# A helical minibinder against Immunity protein 51

The binder covers a largely acidic surface of bacterial Immunity protein 51. One strand offers exposed backbone and a methionine, nearby loops present a tyrosine and a tryptophan, and glutamates and an aspartate make up much of the rest.

Target sequence: MAFNLTHRYGSMDSGSSNSDFLALLRELDDWPEDTEHGSVAVTHESEWSLAASRGGYITFENLEAEGRGERHMDEVPASKILELFRHLVEGNLAAIEQEPWLPGY

Starting binder, 73 residues: SREEIEREIARLQGEHREYLSAFWAQRKELRKAIRATGGDPVLEAELAALEEENSERGDSTYEQLKELFEALQ

Computed backbone of the complex, before any changes:
């Protein structure tokens, strides 16, 4: 399944089986004073996207959606975030949907 | 000086935030147009160019900010 990574400053890389999601998350640990660029993301070719911020804030949305479908969780441990990234790139939206999402950003 | 470095960091952060906001809006509109036309190859090429420009700017901004934050240490 095709997917991309969005790095903390917006650049996008094509994903592969060699993608290092832990390294992506660890970018958030550099220069914590830069709150303007405080998230990284993994986006599936369907435009479903998981974006993670420091403190385990994570959003789930479709970037092509025209309405209010975005959801979030907070204080999510890094191991769970990595699990969700893996579900997303495998196209396993059902597993992602089972998490206790709250509506909105 | 430290003050000059901090001022430059803030300038780059703000400039890039504004760029990214425009980029995401343009990307969304291009993808919408591509869907409406069934994959017009001219629009596909425009999207690819926009995404390449975004990645080049993101990498450049990252390297500049990295050097400035290291200079504050």

The binder meets this surface with two helices. Helix 1 points arginines at target Glu36, Glu47 and Glu64 and lays aromatic rings against target Met12. Helix 2 follows the target from Tyr9 through Met12 and reaches its Trp31.

None of these binders has been made or assayed, and all structures and binding effects are computed. Each step makes one substitution in the incumbent, the best design so far, and only an improvement is carried forward.

## Target Glu47 and the stretch from Tyr9 through Met12

Step 1 changes Arg27 to Ile in helix 1, and the resulting binder is predicted to underperform the incumbent, here the starting design. Arg27 forms a salt bridge with Glu47, on a target strand. Isoleucine is short, branched and uncharged, so it cannot supply that pairing. This is the likely cause, although the variant has no reliable bound structure to inspect.

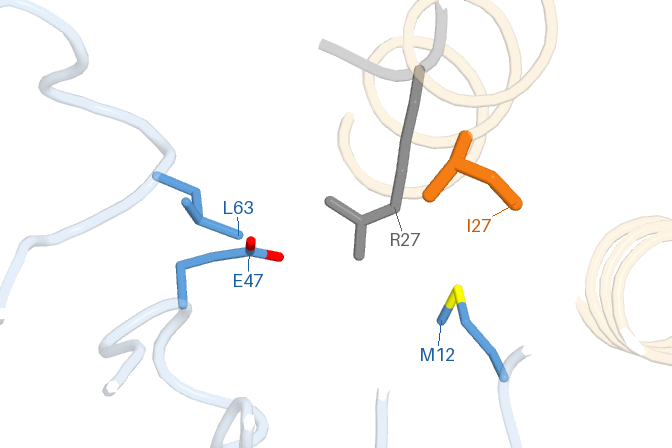
Binder Arg27 to Ile near target Met12, Glu47 and Leu63, with the old side chain in gray, the new one in orange and the target residues in blue. In every panel, a dashed line is a polar contact in that particular model; only those that persist from model to model count as bonds in the text.

In step 2, with His16 to Phe in helix 1, predicted binding appears essentially unaffected. The histidine's hydrogen bond to the backbone of target Tyr9 gives way to packing against the same residue, and elsewhere binder Lys28 loses its hydrogen bond to the backbone of target Ala65. The new ring contact may roughly repay these losses. His16 stays.

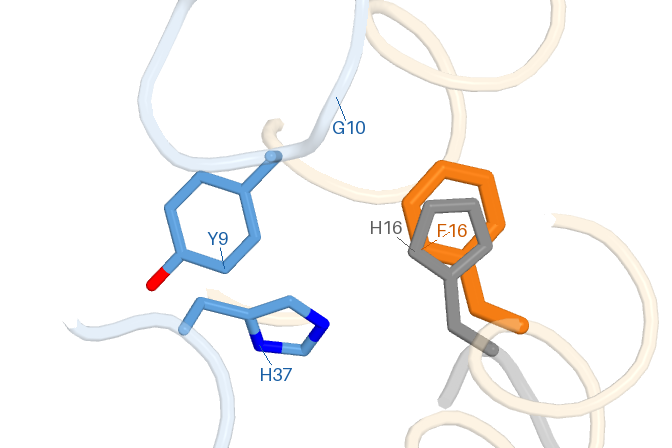
Binder His16 to Phe, with target Tyr9, Gly10 and His37.

With Trp24 to Leu in helix 1, step 3 is expected to engage the target less well than the incumbent does. Trp24 rests against target Met12, whose flexible, sulfur-containing side chain suits a broad aromatic face. Leucine is also hydrophobic but probably covers too little of it. The variant cannot be placed on the target with confidence, and Trp24 is kept.

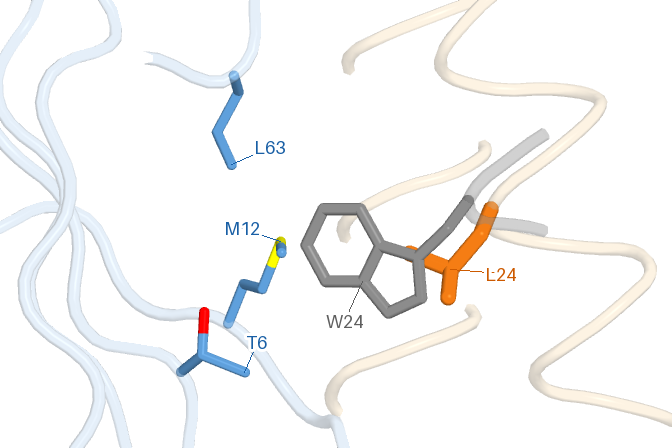
Binder Trp24 to Leu, with target Thr6, Met12 and Leu63.

Step 4 models Asn54 to Ser in helix 2, which appears to leave binding about where it is. Asn54 hydrogen-bonds to the backbone of target Gly10, whereas the shorter serine only grazes that residue. The bond therefore seems dispensable when a small polar side chain takes over. With nothing gained, the incumbent stands.

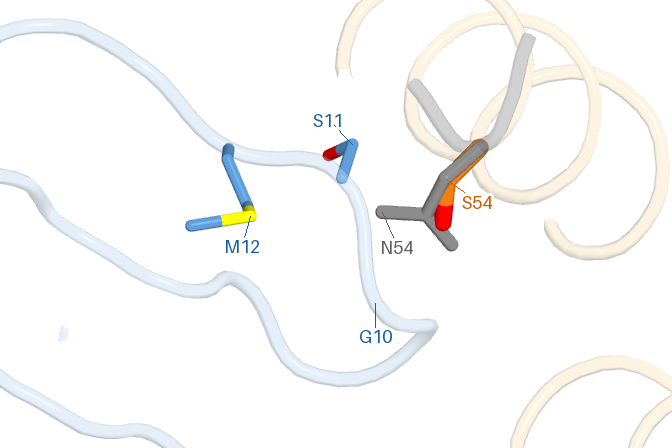
Binder Asn54 to Ser, beside target Gly10, Ser11 and Met12.

The binder with Arg27 to Lys, in step 5, is predicted to bind less well than the incumbent. Lysine retains the positive charge that pairs with target Glu47, yet no dependable binding geometry emerges. Charge alone seems insufficient: the salt bridge may need arginine's longer reach or its flat guanidinium group, which lines up well with a carboxylate.

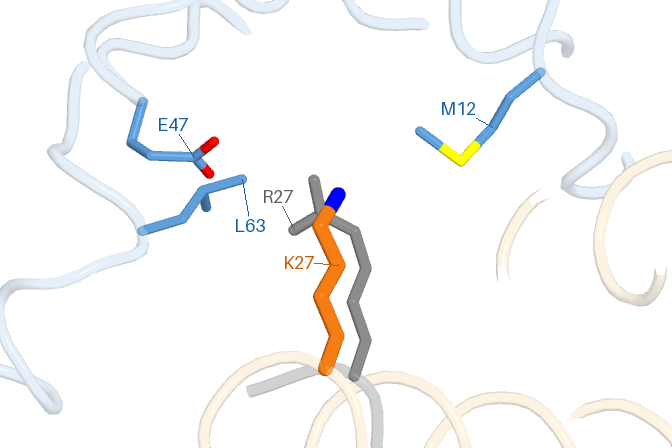
Binder Arg27 to Lys, with target Met12, Glu47 and Leu63.

In the presence of Arg27 to Leu, in step 6, computed binding appears greatly diminished. Leucine cannot form the salt bridge to target Glu47, and the binder's placement becomes uncertain. Because leucine is a good helix former, poor helix propensity is an unlikely explanation. Together, the isoleucine, lysine and leucine results suggest a specific need for arginine, which remains in place.

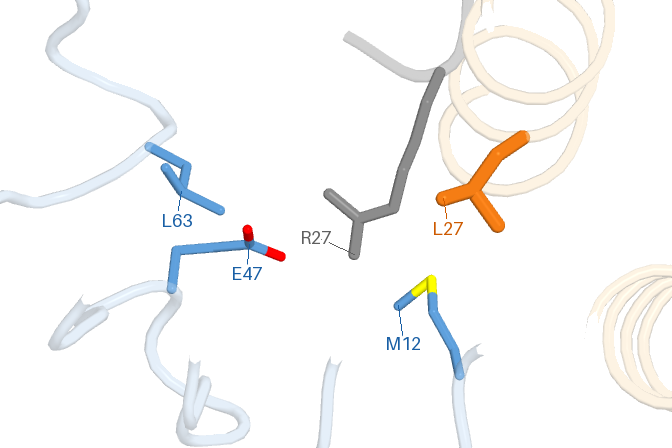
Binder Arg27 to Leu, with target Met12, Glu47 and Leu63.

## Along target Tyr9, Gly10 and Ser11

Step 7 puts Asp59 to Ile in helix 2, and the target is predicted to be engaged about as well as by the incumbent. Asp59 hydrogen-bonds to target Ser11, while isoleucine makes no lasting contact. The bond may be worth little, or its loss may be offset by removing a negative charge near an acidic target. Asp59 is retained.

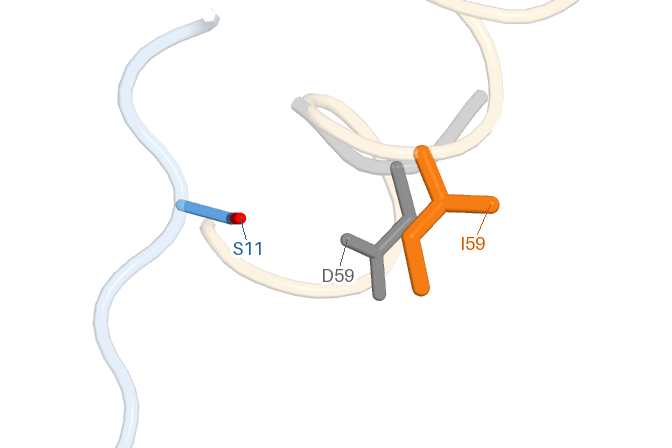
Binder Asp59 to Ile, beside target Ser11.

The substitution modeled in step 8 is His16 to Tyr, and it appears to impair binding. The incumbent's histidine bonds to the backbone of target Tyr9, but the variant yields no trustworthy complex for comparison. Since phenylalanine is tolerated here, suspicion falls on tyrosine's extra hydroxyl, which may crowd the site or be buried without a partner. The substitution is dropped.

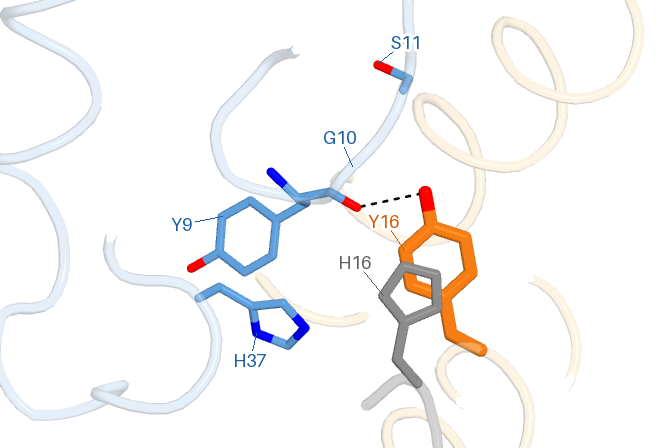
Binder His16 to Tyr, with target Tyr9, Gly10, Ser11 and His37.

In step 9, the binder with Asn54 to Glu is predicted to fall far short of the incumbent. Asparagine bonds to the backbone of target Gly10; with glutamate, the binder finds no convincing position. Losing that bond is unlikely to be the whole reason, because serine gives it up at no evident cost. More plausibly, a longer, negatively charged side chain fits badly against backbone carbonyls on an already acidic surface. Asn54 stays.

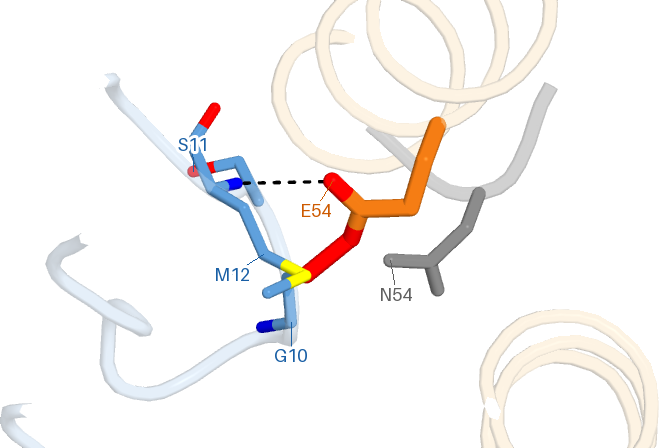
Binder Asn54 to Glu, beside target Gly10, Ser11 and Met12.

Step 10 introduces Ser55 to Asn in helix 2, and predicted binding appears greatly enhanced. Ser55 lies against target Ser11 and hydrogen-bonds to the backbone of target Met12. Asparagine preserves these contacts and adds a backbone hydrogen bond with target Ser11. An amide can both donate and accept hydrogen bonds, which suits exposed strand backbone and may seat the helix more snugly. This design becomes the incumbent.

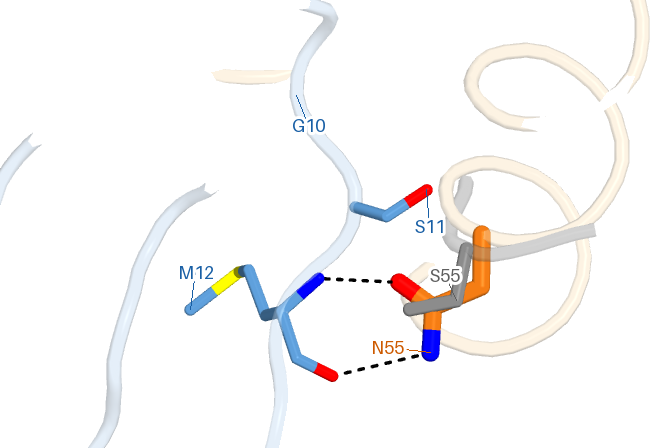
Binder Ser55 to Asn, beside target Gly10, Ser11 and Met12.

With Tyr62 to Arg added to helix 2 in step 11, the target is expected to be engaged better than by the incumbent. The binder's tyrosine touches target Tyr9 and Trp31, while arginine keeps only the contact with Tyr9, so the contacts do not explain the gain. Possibly the bulky ring sits awkwardly here, or a positive charge suits the acidic surroundings, though Arg62 forms no salt bridge with the target. Arg62 is carried forward with Asn55.

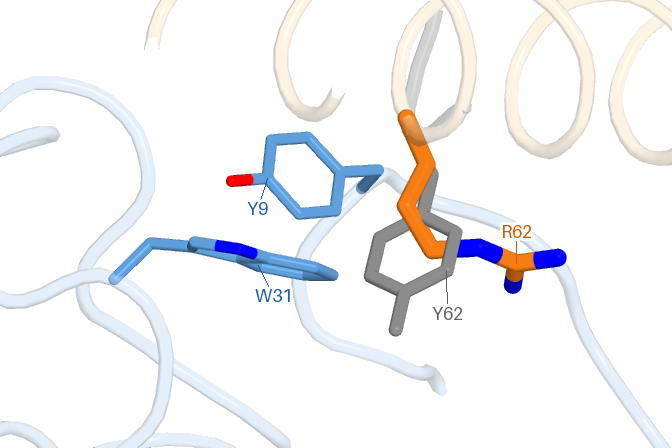
Binder Tyr62 to Arg, with target Tyr9 and Trp31.

Step 12 models Gly58 to Ser in helix 2, and it appears to enhance binding. Glycine only brushes target Tyr9 and Ser11. Serine hydrogen-bonds to the backbone of target Tyr9 and fits against target Gly10. Its small hydroxyl-bearing side chain probably fills a narrow gap, and replacing glycine may also steady the helix. The incumbent now carries Asn55, Ser58 and Arg62.

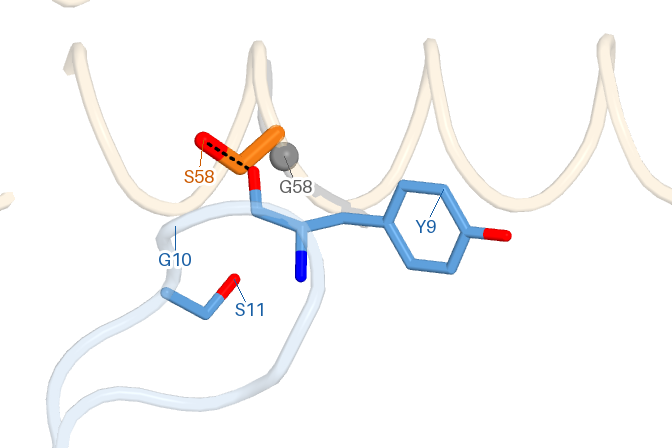
Binder Gly58 to Ser, with target Tyr9, Gly10 and Ser11.

## The acidic loops and the margins of the interface

The binder with Glu52 to Gln, in step 13, is predicted to match the incumbent. Neither side chain at this helix 2 position makes a persistent contact with the target. Removing a negative charge might seem useful against an acidic partner, but this one is probably too far away to matter. Glu52 is kept.

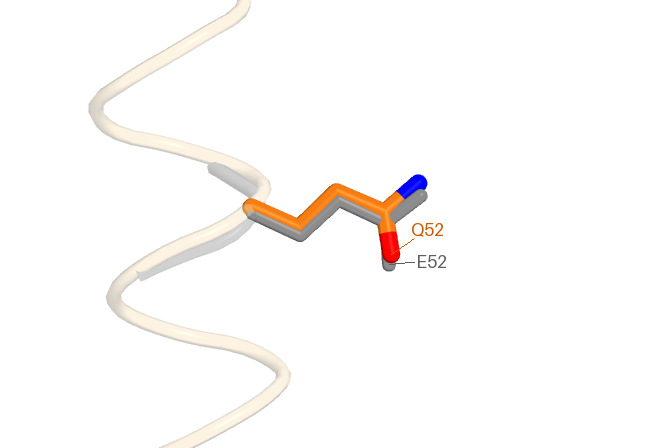
Binder Glu52 to Gln, with no target residue near enough to be drawn.

In the presence of Lys32 to Gln in helix 1, step 14 shows little change in computed binding. In the current incumbent, Lys32 forms a salt bridge with Glu66 on a target loop. Glutamine gives this up and only skims target Glu64, while binder Gln13 loses its contact with target His37. The bridge seems to contribute little, as is common for ion pairs exposed to water. The incumbent is unchanged.

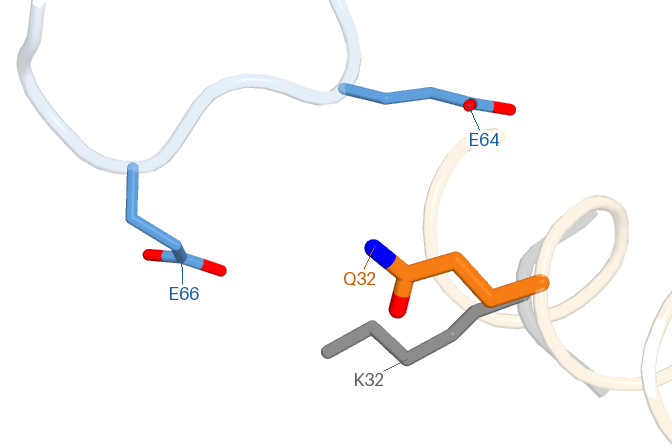
Binder Lys32 to Gln, with target Glu64 and Glu66.

With Gly14 to Ala in helix 1, step 15 is expected to engage the target about as well as the incumbent does. Neither residue is in steady contact with the target. Alanine generally favors a helix more than glycine, but any such stabilization brings no evident benefit here, and the substitution is not adopted.

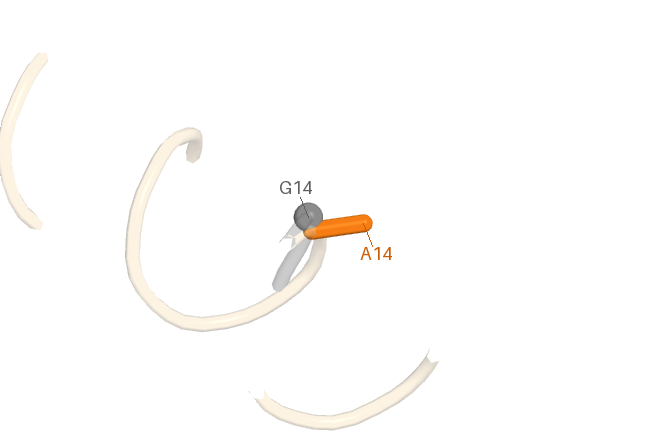
Binder Gly14 to Ala, with no target residue close enough to show.

Modeled in step 16 is Phe69 to Leu, near the end of helix 2, and it appears to leave binding much the same. Phenylalanine lies against target Trp31, Glu33 and Asp34. Leucine still reaches Trp31 and Glu33, although the salt bridge between binder Lys32 and target Glu66 is lost elsewhere. A smaller hydrophobic side chain seems adequate to cover the tryptophan. Phe69 remains.

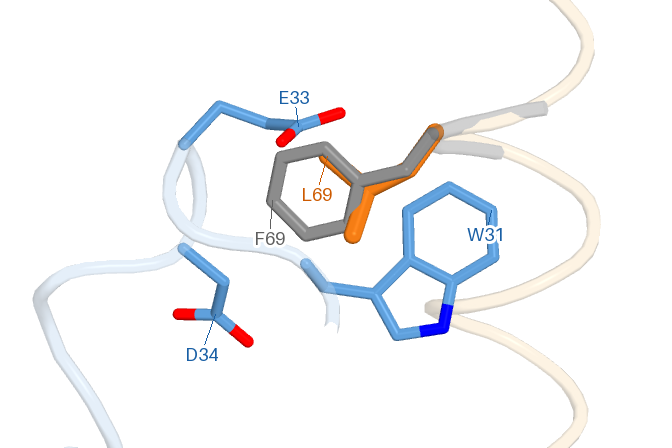
Binder Phe69 to Leu, with target Trp31, Glu33 and Asp34.

In step 17, the binder with Lys32 to Arg is predicted to be on a par with the incumbent. Arginine maintains the salt bridge to target Glu66 and also packs against that residue. Since neither removing this pairing nor adding to it makes a clear difference, the position appears permissive. Lys32 stays.

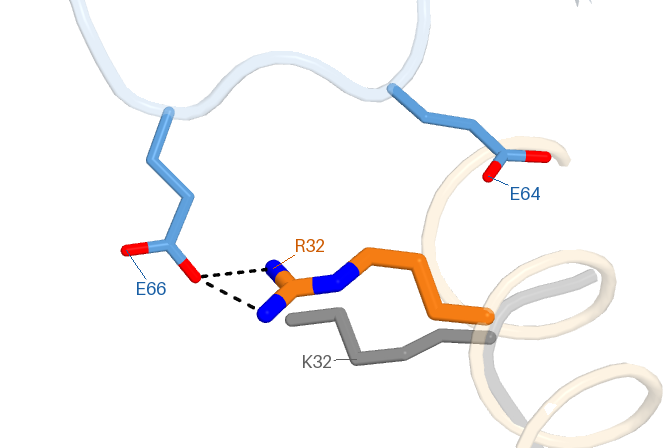
Binder Lys32 to Arg, with target Glu64 and Glu66.

## Around target Tyr9

Step 18 changes Arg62 to Gly, and predicted binding appears largely unaffected. Arginine's packing against target Tyr9 dwindles to a faint touch, and binder Lys32 loses its salt bridge to target Glu66. This suggests that the gain in step 11 owes more to removing tyrosine than to adding arginine, with the caveat that Ser58 has entered the binder since then. The incumbent keeps Arg62.

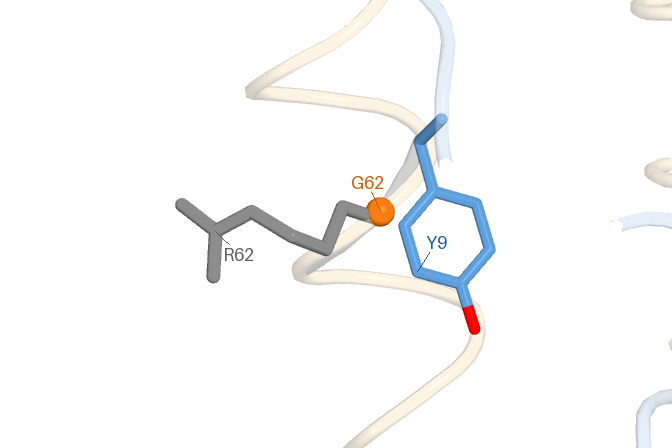
Binder Arg62 to Gly, beside target Tyr9.

With His16 to Thr in place, in step 19, the target is predicted to be engaged less well than by the incumbent. Threonine touches target His37 but does not make histidine's hydrogen bond to the backbone of target Tyr9. Binder Gln13 also loses contact with target His37, and binder Asn55 loses its backbone hydrogen bond with target Ser11. Given that phenylalanine is tolerated and tyrosine is not, the site seems to suit a ring of limited length, which a short, branched side chain cannot replace. His16 is retained.

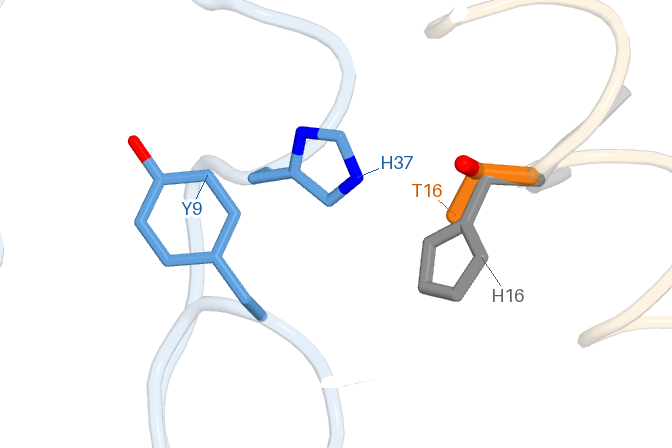
Binder His16 to Thr, with target Tyr9 and His37.

## The whole interface

The best design is the incumbent from step 12, which combines Ser55 to Asn, Gly58 to Ser and Tyr62 to Arg, all in helix 2. It is predicted to bind far better than the starting design, and its interface is modeled with confidence.

Final binder sequence: SREEIEREIARLQGEHREYLSAFWAQRKELRKAIRATGGDPVLEAELAALEEENNERSDSTREQLKELFEALQ

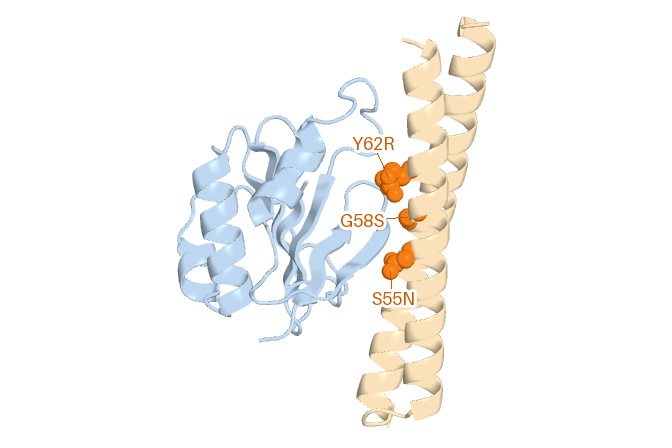
The final complex, with the target in pale blue, the binder in pale orange and the side chains that differ from the start as orange spheres.

On helix 1, the predictions favor arginine at position 27 for target Glu47, a broad aromatic at 24 over target Met12, and histidine or phenylalanine at 16 beside target Tyr9. Binder Arg17, Arg31 and Arg35 also pair with target glutamates, and binder Phe23 helps cover the methionine, but no step tests their contributions.

On helix 2, the predictions favor compact, neutral, polar side chains that can hydrogen-bond to the target backbone from Tyr9 through Met12. Asparagine at binder position 55 brings the largest predicted gain, serine at 58 adds to it, and either asparagine or serine serves at 54. Phenylalanine and leucine both suit position 69, against target Trp31. Binder positions 14, 32, 52 and 59 tolerate the substitutions tried, and glycine does about as well as arginine at 62.

The predictions disfavor lysine or an aliphatic residue at binder position 27, leucine at 24, tyrosine or threonine at 16, and tyrosine at 62. They weigh most heavily against leucine in place of Arg27 and against glutamate at 54, where the binder faces the target's backbone.